Biochemist: Our target is a DUF2849 domain-containing protein from Acetobacteraceae, with this sequence: MKRPVRLSSGEKLVLTANRLLDGRIVWWGTGGSWEPRLAKALLLDPDGAEQVLEEAQKTSQRDGVVGIYEVAVRDTTPAEPVTVREKIRAHGPTVHPQFAVETEQ

The starting design is a 72-residue minibinder: SRELEEYARGLKEEIDEFIKNKRINIQVIRAAEKRSGGKLTPELIELRKGLRKIERYIRRHKKRRQKVLRAI

The two are predicted to dock like this:
């Protein structure tokens, strides 16, 4: 179980994971299922995030996901990840198009 | 250059996460092979497709990171 993320003002938590079958990055949604887009992710306060994380972990084998953890996002519309790693996960690896590889152009 | 260093670090962190996913996927494949007695099943076909997708992601991110590091 990962430790809770320390949040600044205006930040919330979301859960992310990878689908086992294809590695796709997914986000825990408001309907209790994994969504491919961050825009559909359930935004959590730190107080409730640990229980939601535990619940998501209990169903992870059924849902076919691995590596569930908490991510800090700015509470905007749409929510925006705080760190570069999580921006890559949410927006894709081509945030700097000049470094695209041959199969992505 | 600071921005490129952070981008390279983010790519490395993602590569490491996908390597963990790959290791789990390989363990799942080995268990499925044992259950089937080595026979090819629809489950094994889909699991192996997933492993190839994960490996492509890792390879592409590694190449991208190499390009970023050369630009620093």
């Amino acid at each position: 179980m990962k430790r809770p993320v320390r949040l600044s003002s205006g930040e919330k938590l979301v859960l992310t994971a990878n689908r086992l079958l294809d590695g796709r990055i997914v986000w825990w949604g408001t309907g209790g299922s994994w969504e491919p887009r961050l825009a559909k992710a359930l935004l959590l306060d730190p107080d409730g995030a640990e229980q939601v994380l535990e619940e998501a972990q209990k169903t992870s084998q059924r849902d076919g996901v691995v590596g569930i953890y908490e991510v800090a996002v700015r509470d905007t519309t749409p929510a925006e990840p705080v760190t570069v790693r999580e921006k890559i996960r949410a927006h894709g690896p081509t945030v700097h198009p000049q470094f695209a590889v041959e199969t992505e152009q | 250059s600071r921005e490129l260093e952070e981008y390279a670090r983010g790519l490395k962190e993602e590569i490491d996460e996908f390597i963990k996913n790959k290791r789990i996927n390989i363990q799942v494949i080995r268990a499925a092979e044992k259950r089937s007695g080595g026979k090819l099943t629809p489950e094994l076909i889909e699991l192996r497709k997933g492993l190839r997708k994960i490996e492509r992601y890792i390879r592409r991110h590694k190449k991208r990171r190499q390009k970023v590091l050369r630009a620093i």

Where does it sit?

Structural biologist: Its two helices cover the target's Leu20 to Asp22 loop and neighboring strands, a helix bearing Arg85, Ile88 and Arg89, and the stretch from Pro93 onward. All structures and outcomes here are computed, with no binding measured.

Biochemist: What does mutating binder Glu13 to Gln do?

Structural biologist: Predicted binding is greatly improved. Both side chains lie against target Arg85 from the first helix, so that contact alone doesn't explain it. Elsewhere, binder Asn21 and Asn25 gain hydrogen bonds to the backbone of target Leu20 and Leu21, respectively, which may help. This variant becomes the parent sequence for further mutations.

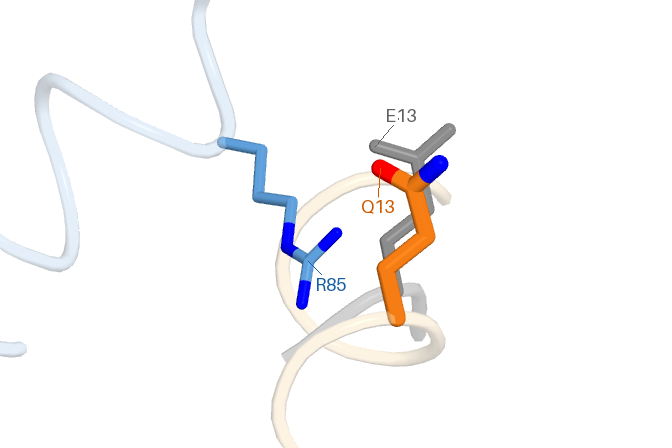
Glu13 to Gln beside target Arg85, with the old side chain gray, the new one orange and the target blue. Only one of the repeated predictions is pictured each time, with dashes for its possible hydrogen bonds; only those that persist from model to model count as bonds in the text.

Biochemist: And Glu14 to Gly?

Structural biologist: The predicted effect is strongly negative. Glu14 forms salt bridges with target Arg85 and Arg89, whereas the variant cannot be placed reliably. Glycine removes the charge and may also loosen the helix.

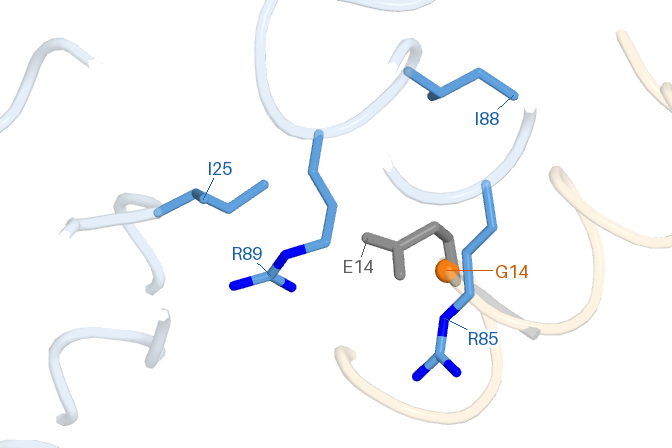
Glu14 to Gly, with target Arg85 and Arg89.

Biochemist: What about Asn25 to Leu?

Structural biologist: This is expected to be a much weaker binder. Asn25 hydrogen-bonds to the backbone of target Leu20 and Leu21. Leucine rests against Leu20 but cannot make those bonds, and binder Asn21 loses its bond too. The loop seems to need a polar partner here.

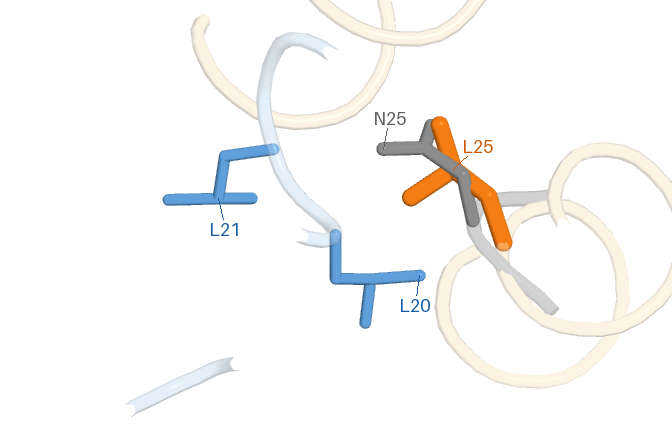
Asn25 to Leu, with target Leu20 and Leu21.

Biochemist: Suppose we change Gln13 to Tyr.

Structural biologist: Predicted binding is reduced. Tyrosine meets target Arg85 as glutamine does, while binder Leu47 loses contact with target Leu21. The cause is unclear, and the parent sequence keeps Gln13.

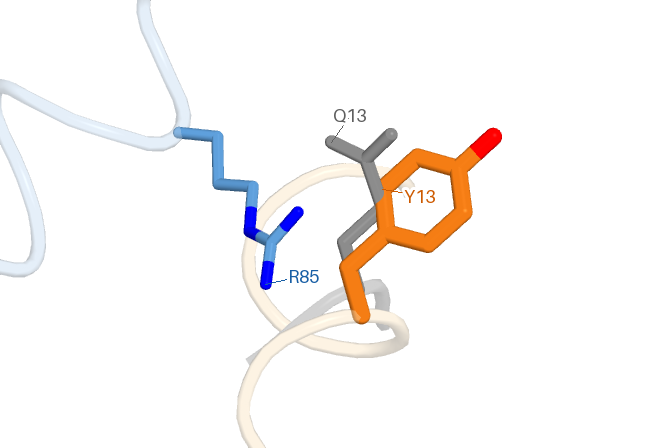
Gln13 to Tyr, with target Arg85.

Biochemist: On the second helix, Lys53 to Ile?

Structural biologist: Predicted binding drops sharply. Lysine only grazes target Asp22, and isoleucine sits against it. Putting a hydrophobic group in place of a positive charge beside a carboxylate is probably unfavorable.

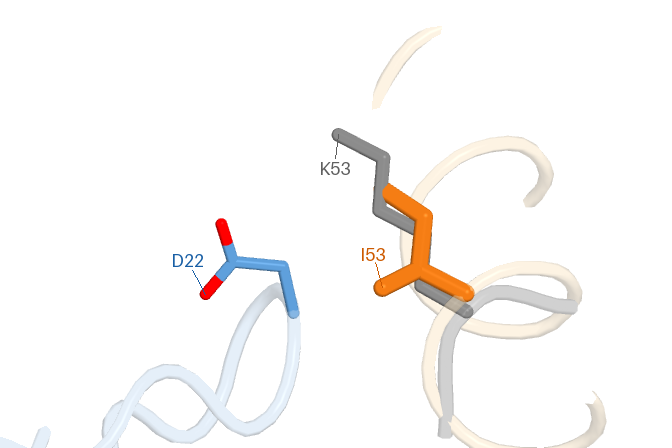
Lys53 to Ile, with target Asp22.

Biochemist: How does Tyr7 to Leu fare?

Structural biologist: Predicted binding is essentially unchanged. Leucine retains the first-helix contacts with target Val84, Ile88 and Phe99, though not His96, so a smaller hydrophobic side chain appears sufficient. Tyr7 stays, since only improvements are carried forward.

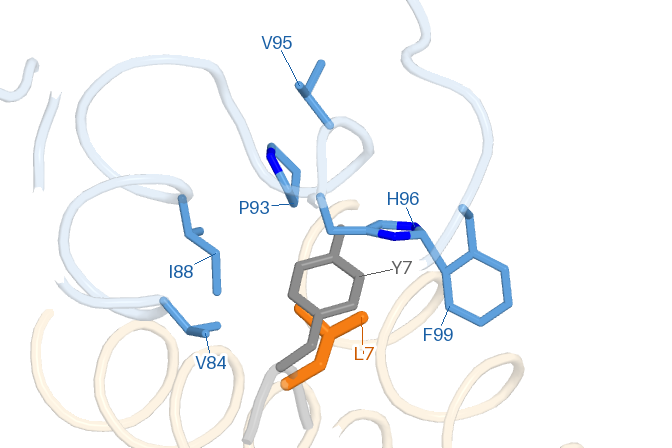
Tyr7 to Leu, with target Val84, Ile88, His96 and Phe99.

Biochemist: And Ile54 to Ala?

Structural biologist: The predicted effect is negative. Isoleucine reaches from the second helix to target Asp22 and Gly23, while alanine makes no lasting contact. Binder Asn21 also loses its hydrogen bond, suggesting that bulk here helps seat the target loop.

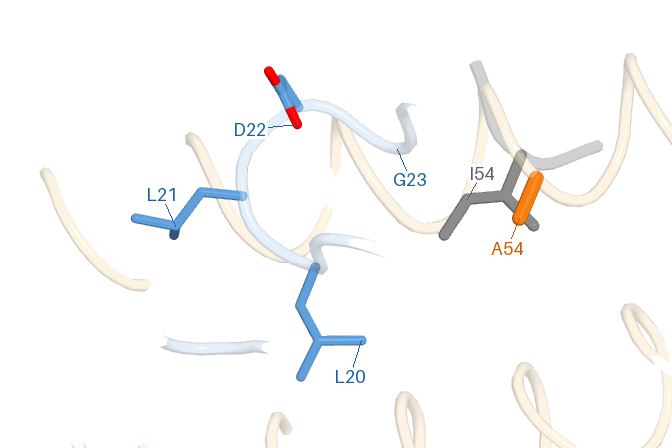
Ile54 to Ala, with target Asp22 and Gly23.

Biochemist: What happens with Leu11 to Ile?

Structural biologist: Predicted binding is greatly reduced. Leucine, on the first helix, nestles against target Ile88, which isoleucine hardly reaches. Both are equally large and similarly hydrophobic, so the position of the branch probably matters.

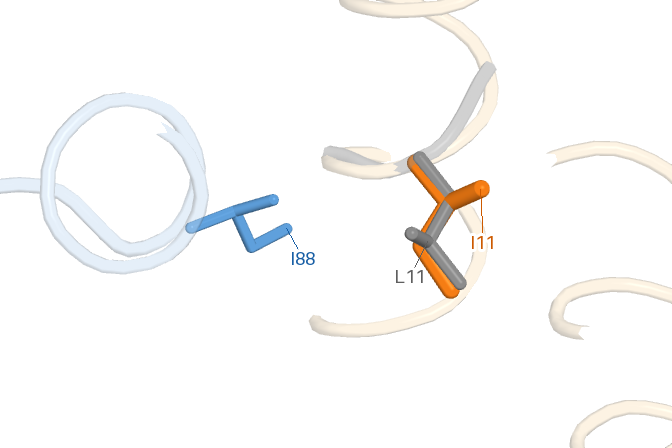
Leu11 to Ile, with target Ile88.

Biochemist: Near the end of the second helix, Arg64 to Val?

Structural biologist: That is expected to be a stronger binder. Arginine touches target Pro93 and Phe99 and forms a salt bridge with Glu104; valine instead meets Pro93 and Val101. Binder Leu11 and Arg60 also gain contact with target Pro93, and binder Tyr7 hydrogen-bonds to the backbone of target Val95. Closer packing may outweigh the lost salt bridge. Val64 joins the parent sequence.

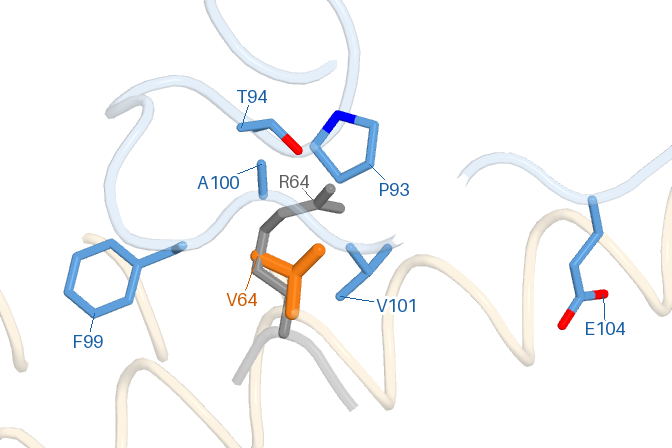
Arg64 to Val, with target Pro93, Phe99, Val101 and Glu104.

Biochemist: What about Leu11 to Trp together with Lys67 to Tyr?

Structural biologist: The pair has a large negative predicted effect. In the parent sequence, Leu11 contacts target Ile88 and Pro93, while Lys67 contacts target Phe99 and Val101 and bonds to the Ala100 backbone. The variant has no dependable binding arrangement. Tryptophan might crowd the interface, but neither mutation can be blamed individually.

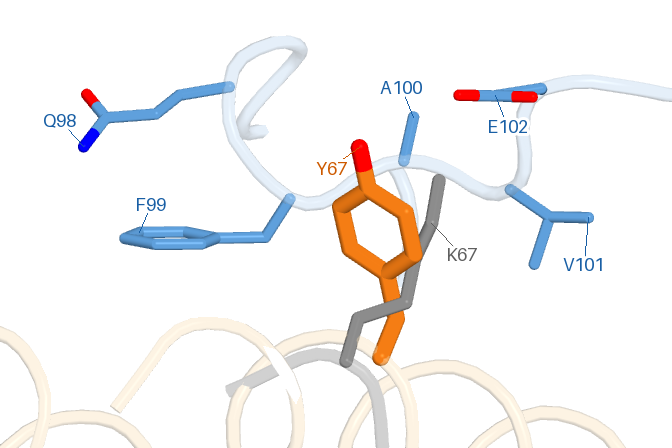
Lys67 to Tyr, with target Phe99, Ala100 and Val101.

Biochemist: And Lys67 to Glu alone?

Structural biologist: Predicted binding stays about level. Glutamate trades lysine's contacts for one with target Val95, and binder Tyr7 shifts its hydrogen bonding to the backbone of target Thr94. This end of the interface seems adaptable. Lys67 remains.

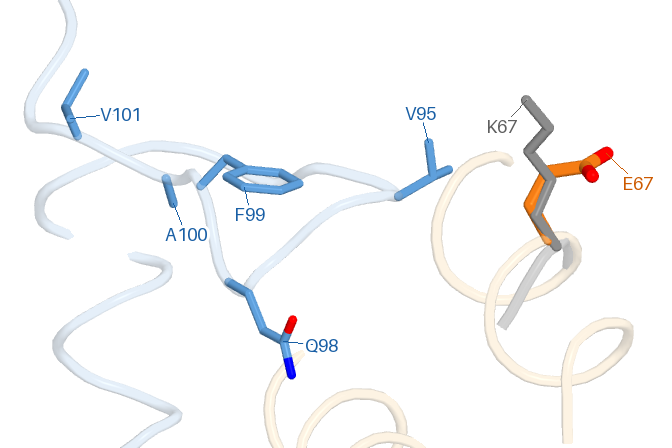
Lys67 to Glu, with target Val95, Phe99, Ala100 and Val101.

Biochemist: How about Leu47 to Val with Tyr57 to Lys?

Structural biologist: The predicted effect is neutral, so neither second-helix mutation is kept. Valine largely gives up leucine's contact with target Leu21, while lysine lies against target Gly23 as tyrosine does, perhaps using its long aliphatic stem.

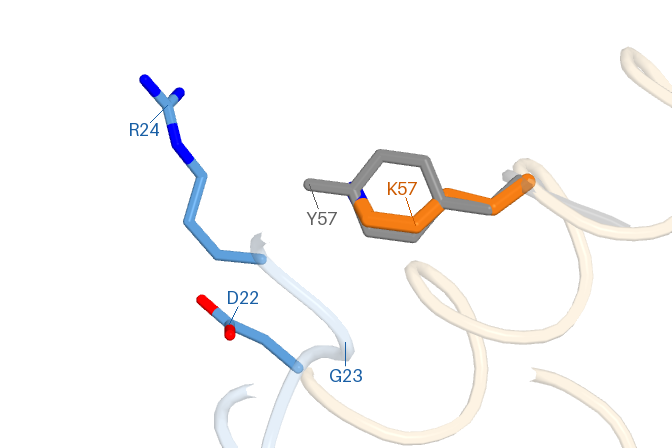
Tyr57 to Lys, with target Asp22, Gly23 and Arg24.

Biochemist: And Glu14 to Trp with Tyr57 to Asp?

Structural biologist: A far weaker binder is expected. Tryptophan contacts target Ile25, Ile88 and Arg89 but forfeits glutamate's salt bridges, and aspartate loses tyrosine's contact with target Gly23. Losing the charge at position 14 is a cause consistent with the glycine variant, although either mutation could contribute.

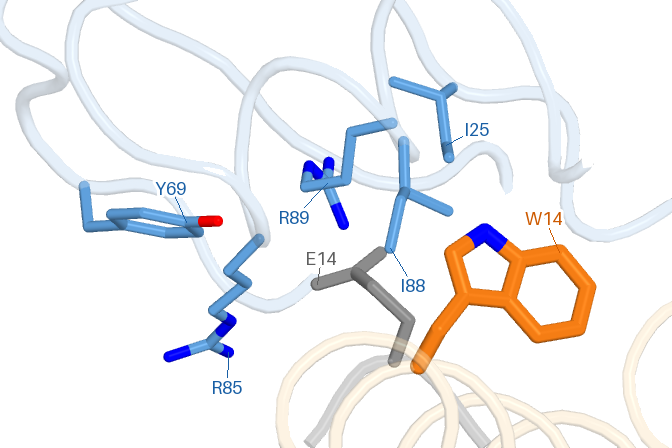
Glu14 to Trp, with target Ile25, Arg85, Ile88 and Arg89.

Biochemist: What does Arg60 to Val do?

Structural biologist: It leaves predicted binding about the same. Arginine leans on target Pro93 from the second helix, whereas valine only brushes Pro93, Val101 and Thr103. That packing appears dispensable, and the parent sequence stands.

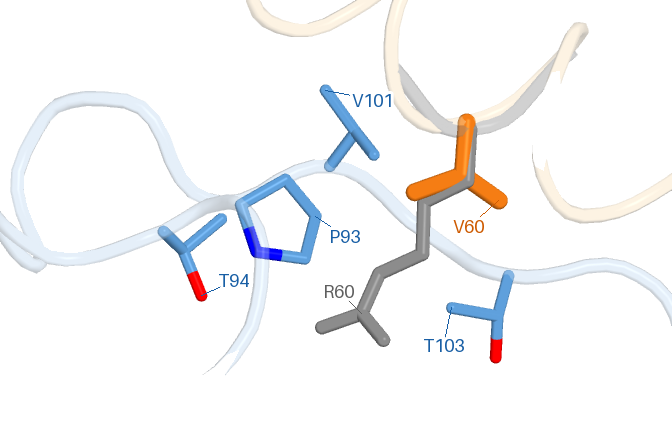
Arg60 to Val, with target Pro93, Val101 and Thr103.

Biochemist: And Ile54 to Arg?

Structural biologist: Little changes in predicted binding. Arginine keeps the contact with target Asp22, loses Gly23 and hydrogen-bonds to the Leu20 backbone, while binder Lys53 forms a salt bridge with target Asp22. These polar interactions may supply compensation that alanine cannot. Ile54 stays.

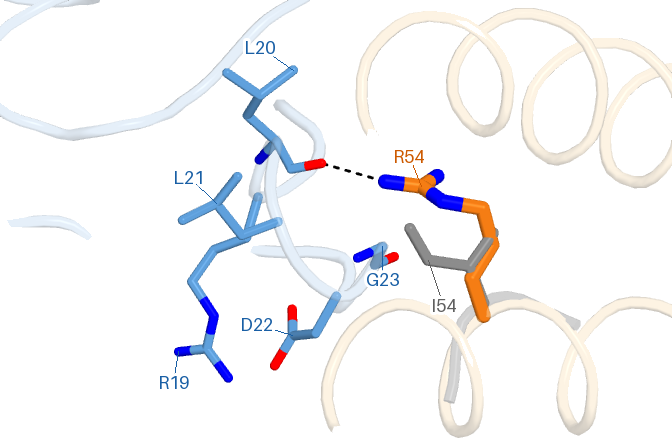
Ile54 to Arg, with target Leu20, Asp22 and Gly23.

Biochemist: What about Lys53 to Thr?

Structural biologist: Predicted binding is reduced, although both residues touch target Asp22. Like isoleucine, threonine is uncharged and beta-branched, so lost attraction or a less stable helix could explain both results.

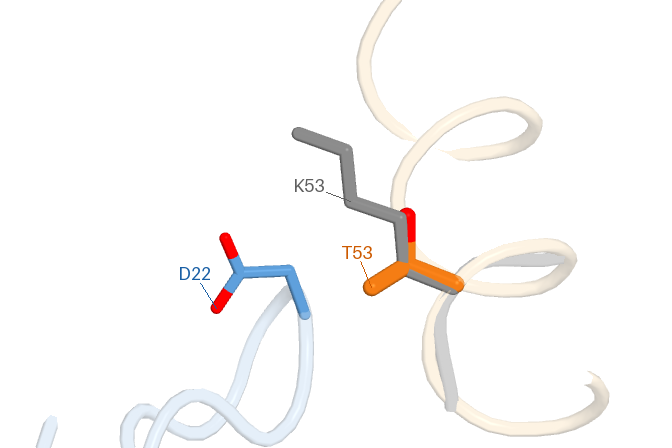
Lys53 to Thr, with target Asp22.

Biochemist: Suppose we combine Glu17 to Thr with Arg60 to Val.

Structural biologist: The predicted effect is positive. On the first helix, Glu17 scarcely meets target Arg85, whereas threonine hydrogen-bonds to it. Val60 again has less contact with target Pro93 than arginine does. Since Val60 alone is neutral, Thr17 probably supplies the gain, though it may depend on the pairing. Both enter the parent sequence.

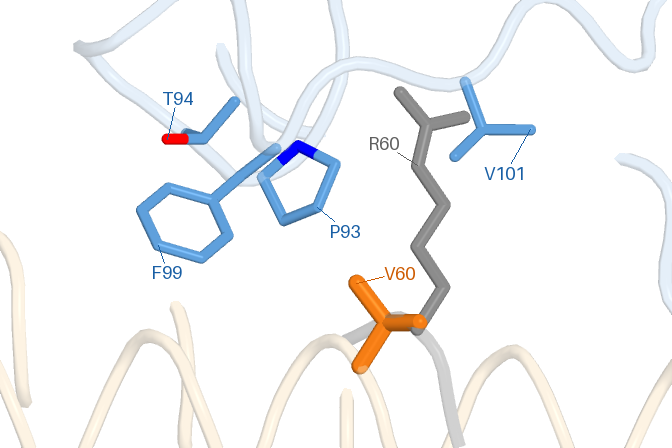
Arg60 to Val, with target Pro93, Thr94, Phe99 and Val101.

Biochemist: And Leu47 to Ile with Leu51 to Ala?

Structural biologist: Predicted binding is effectively unchanged. Position 47 loosens its contact with target Leu21, which position 51 only skims either way. Binder Val28 gains contact with that leucine, possibly compensating. Neither mutation is retained.

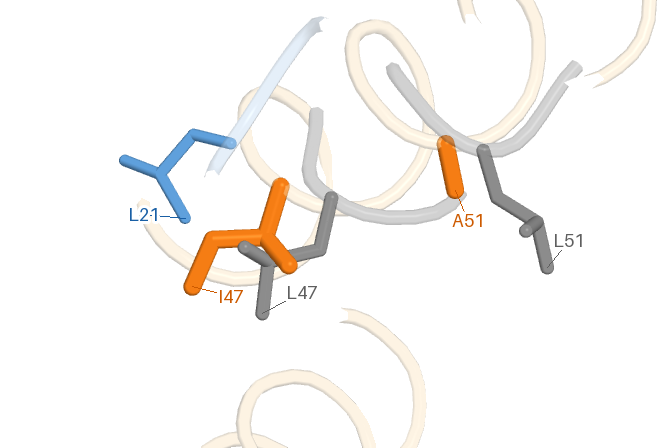
Leu47 to Ile and Leu51 to Ala, with target Leu21.

Biochemist: Which variant is best overall?

Structural biologist: The one combining Glu13 to Gln, Glu17 to Thr, Arg60 to Val and Arg64 to Val. Its interface is modelled confidently, and predicted binding is much improved over the start. Its sequence is: SRELEEYARGLKQEIDTFIKNKRINIQVIRAAEKRSGGKLTPELIELRKGLRKIERYIRVHKKVRQKVLRAI

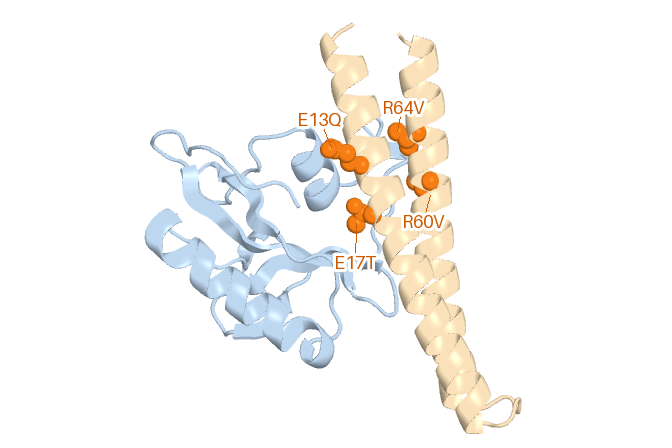
The whole final complex, with the target pale blue, the binder pale orange and side chains differing from the start as orange spheres.

Biochemist: So what does this target want from a binder?

Structural biologist: At the target's Arg85 and Arg89, the predictions favor salt bridges from binder Glu14, flanked by neutral, polar Gln13 and Thr17. Around target Ile88 and Pro93, they favor well-fitted packing from the binder: leucine at 11, tyrosine or leucine at 7, and compact valine at 64. At the target's Leu20 to Asp22 loop, they favor binder Asn21 and Asn25 bonding to the backbone, a positive lysine at 53, and a substantial side chain at 54.

Binder positions 47, 51, 57, 60 and 67 tolerate at least some substitutions. The predictions argue against removing the charge at 14 or 53, making 25 hydrophobic, shrinking 54 to alanine, or placing tyrosine at 13 or isoleucine at 11.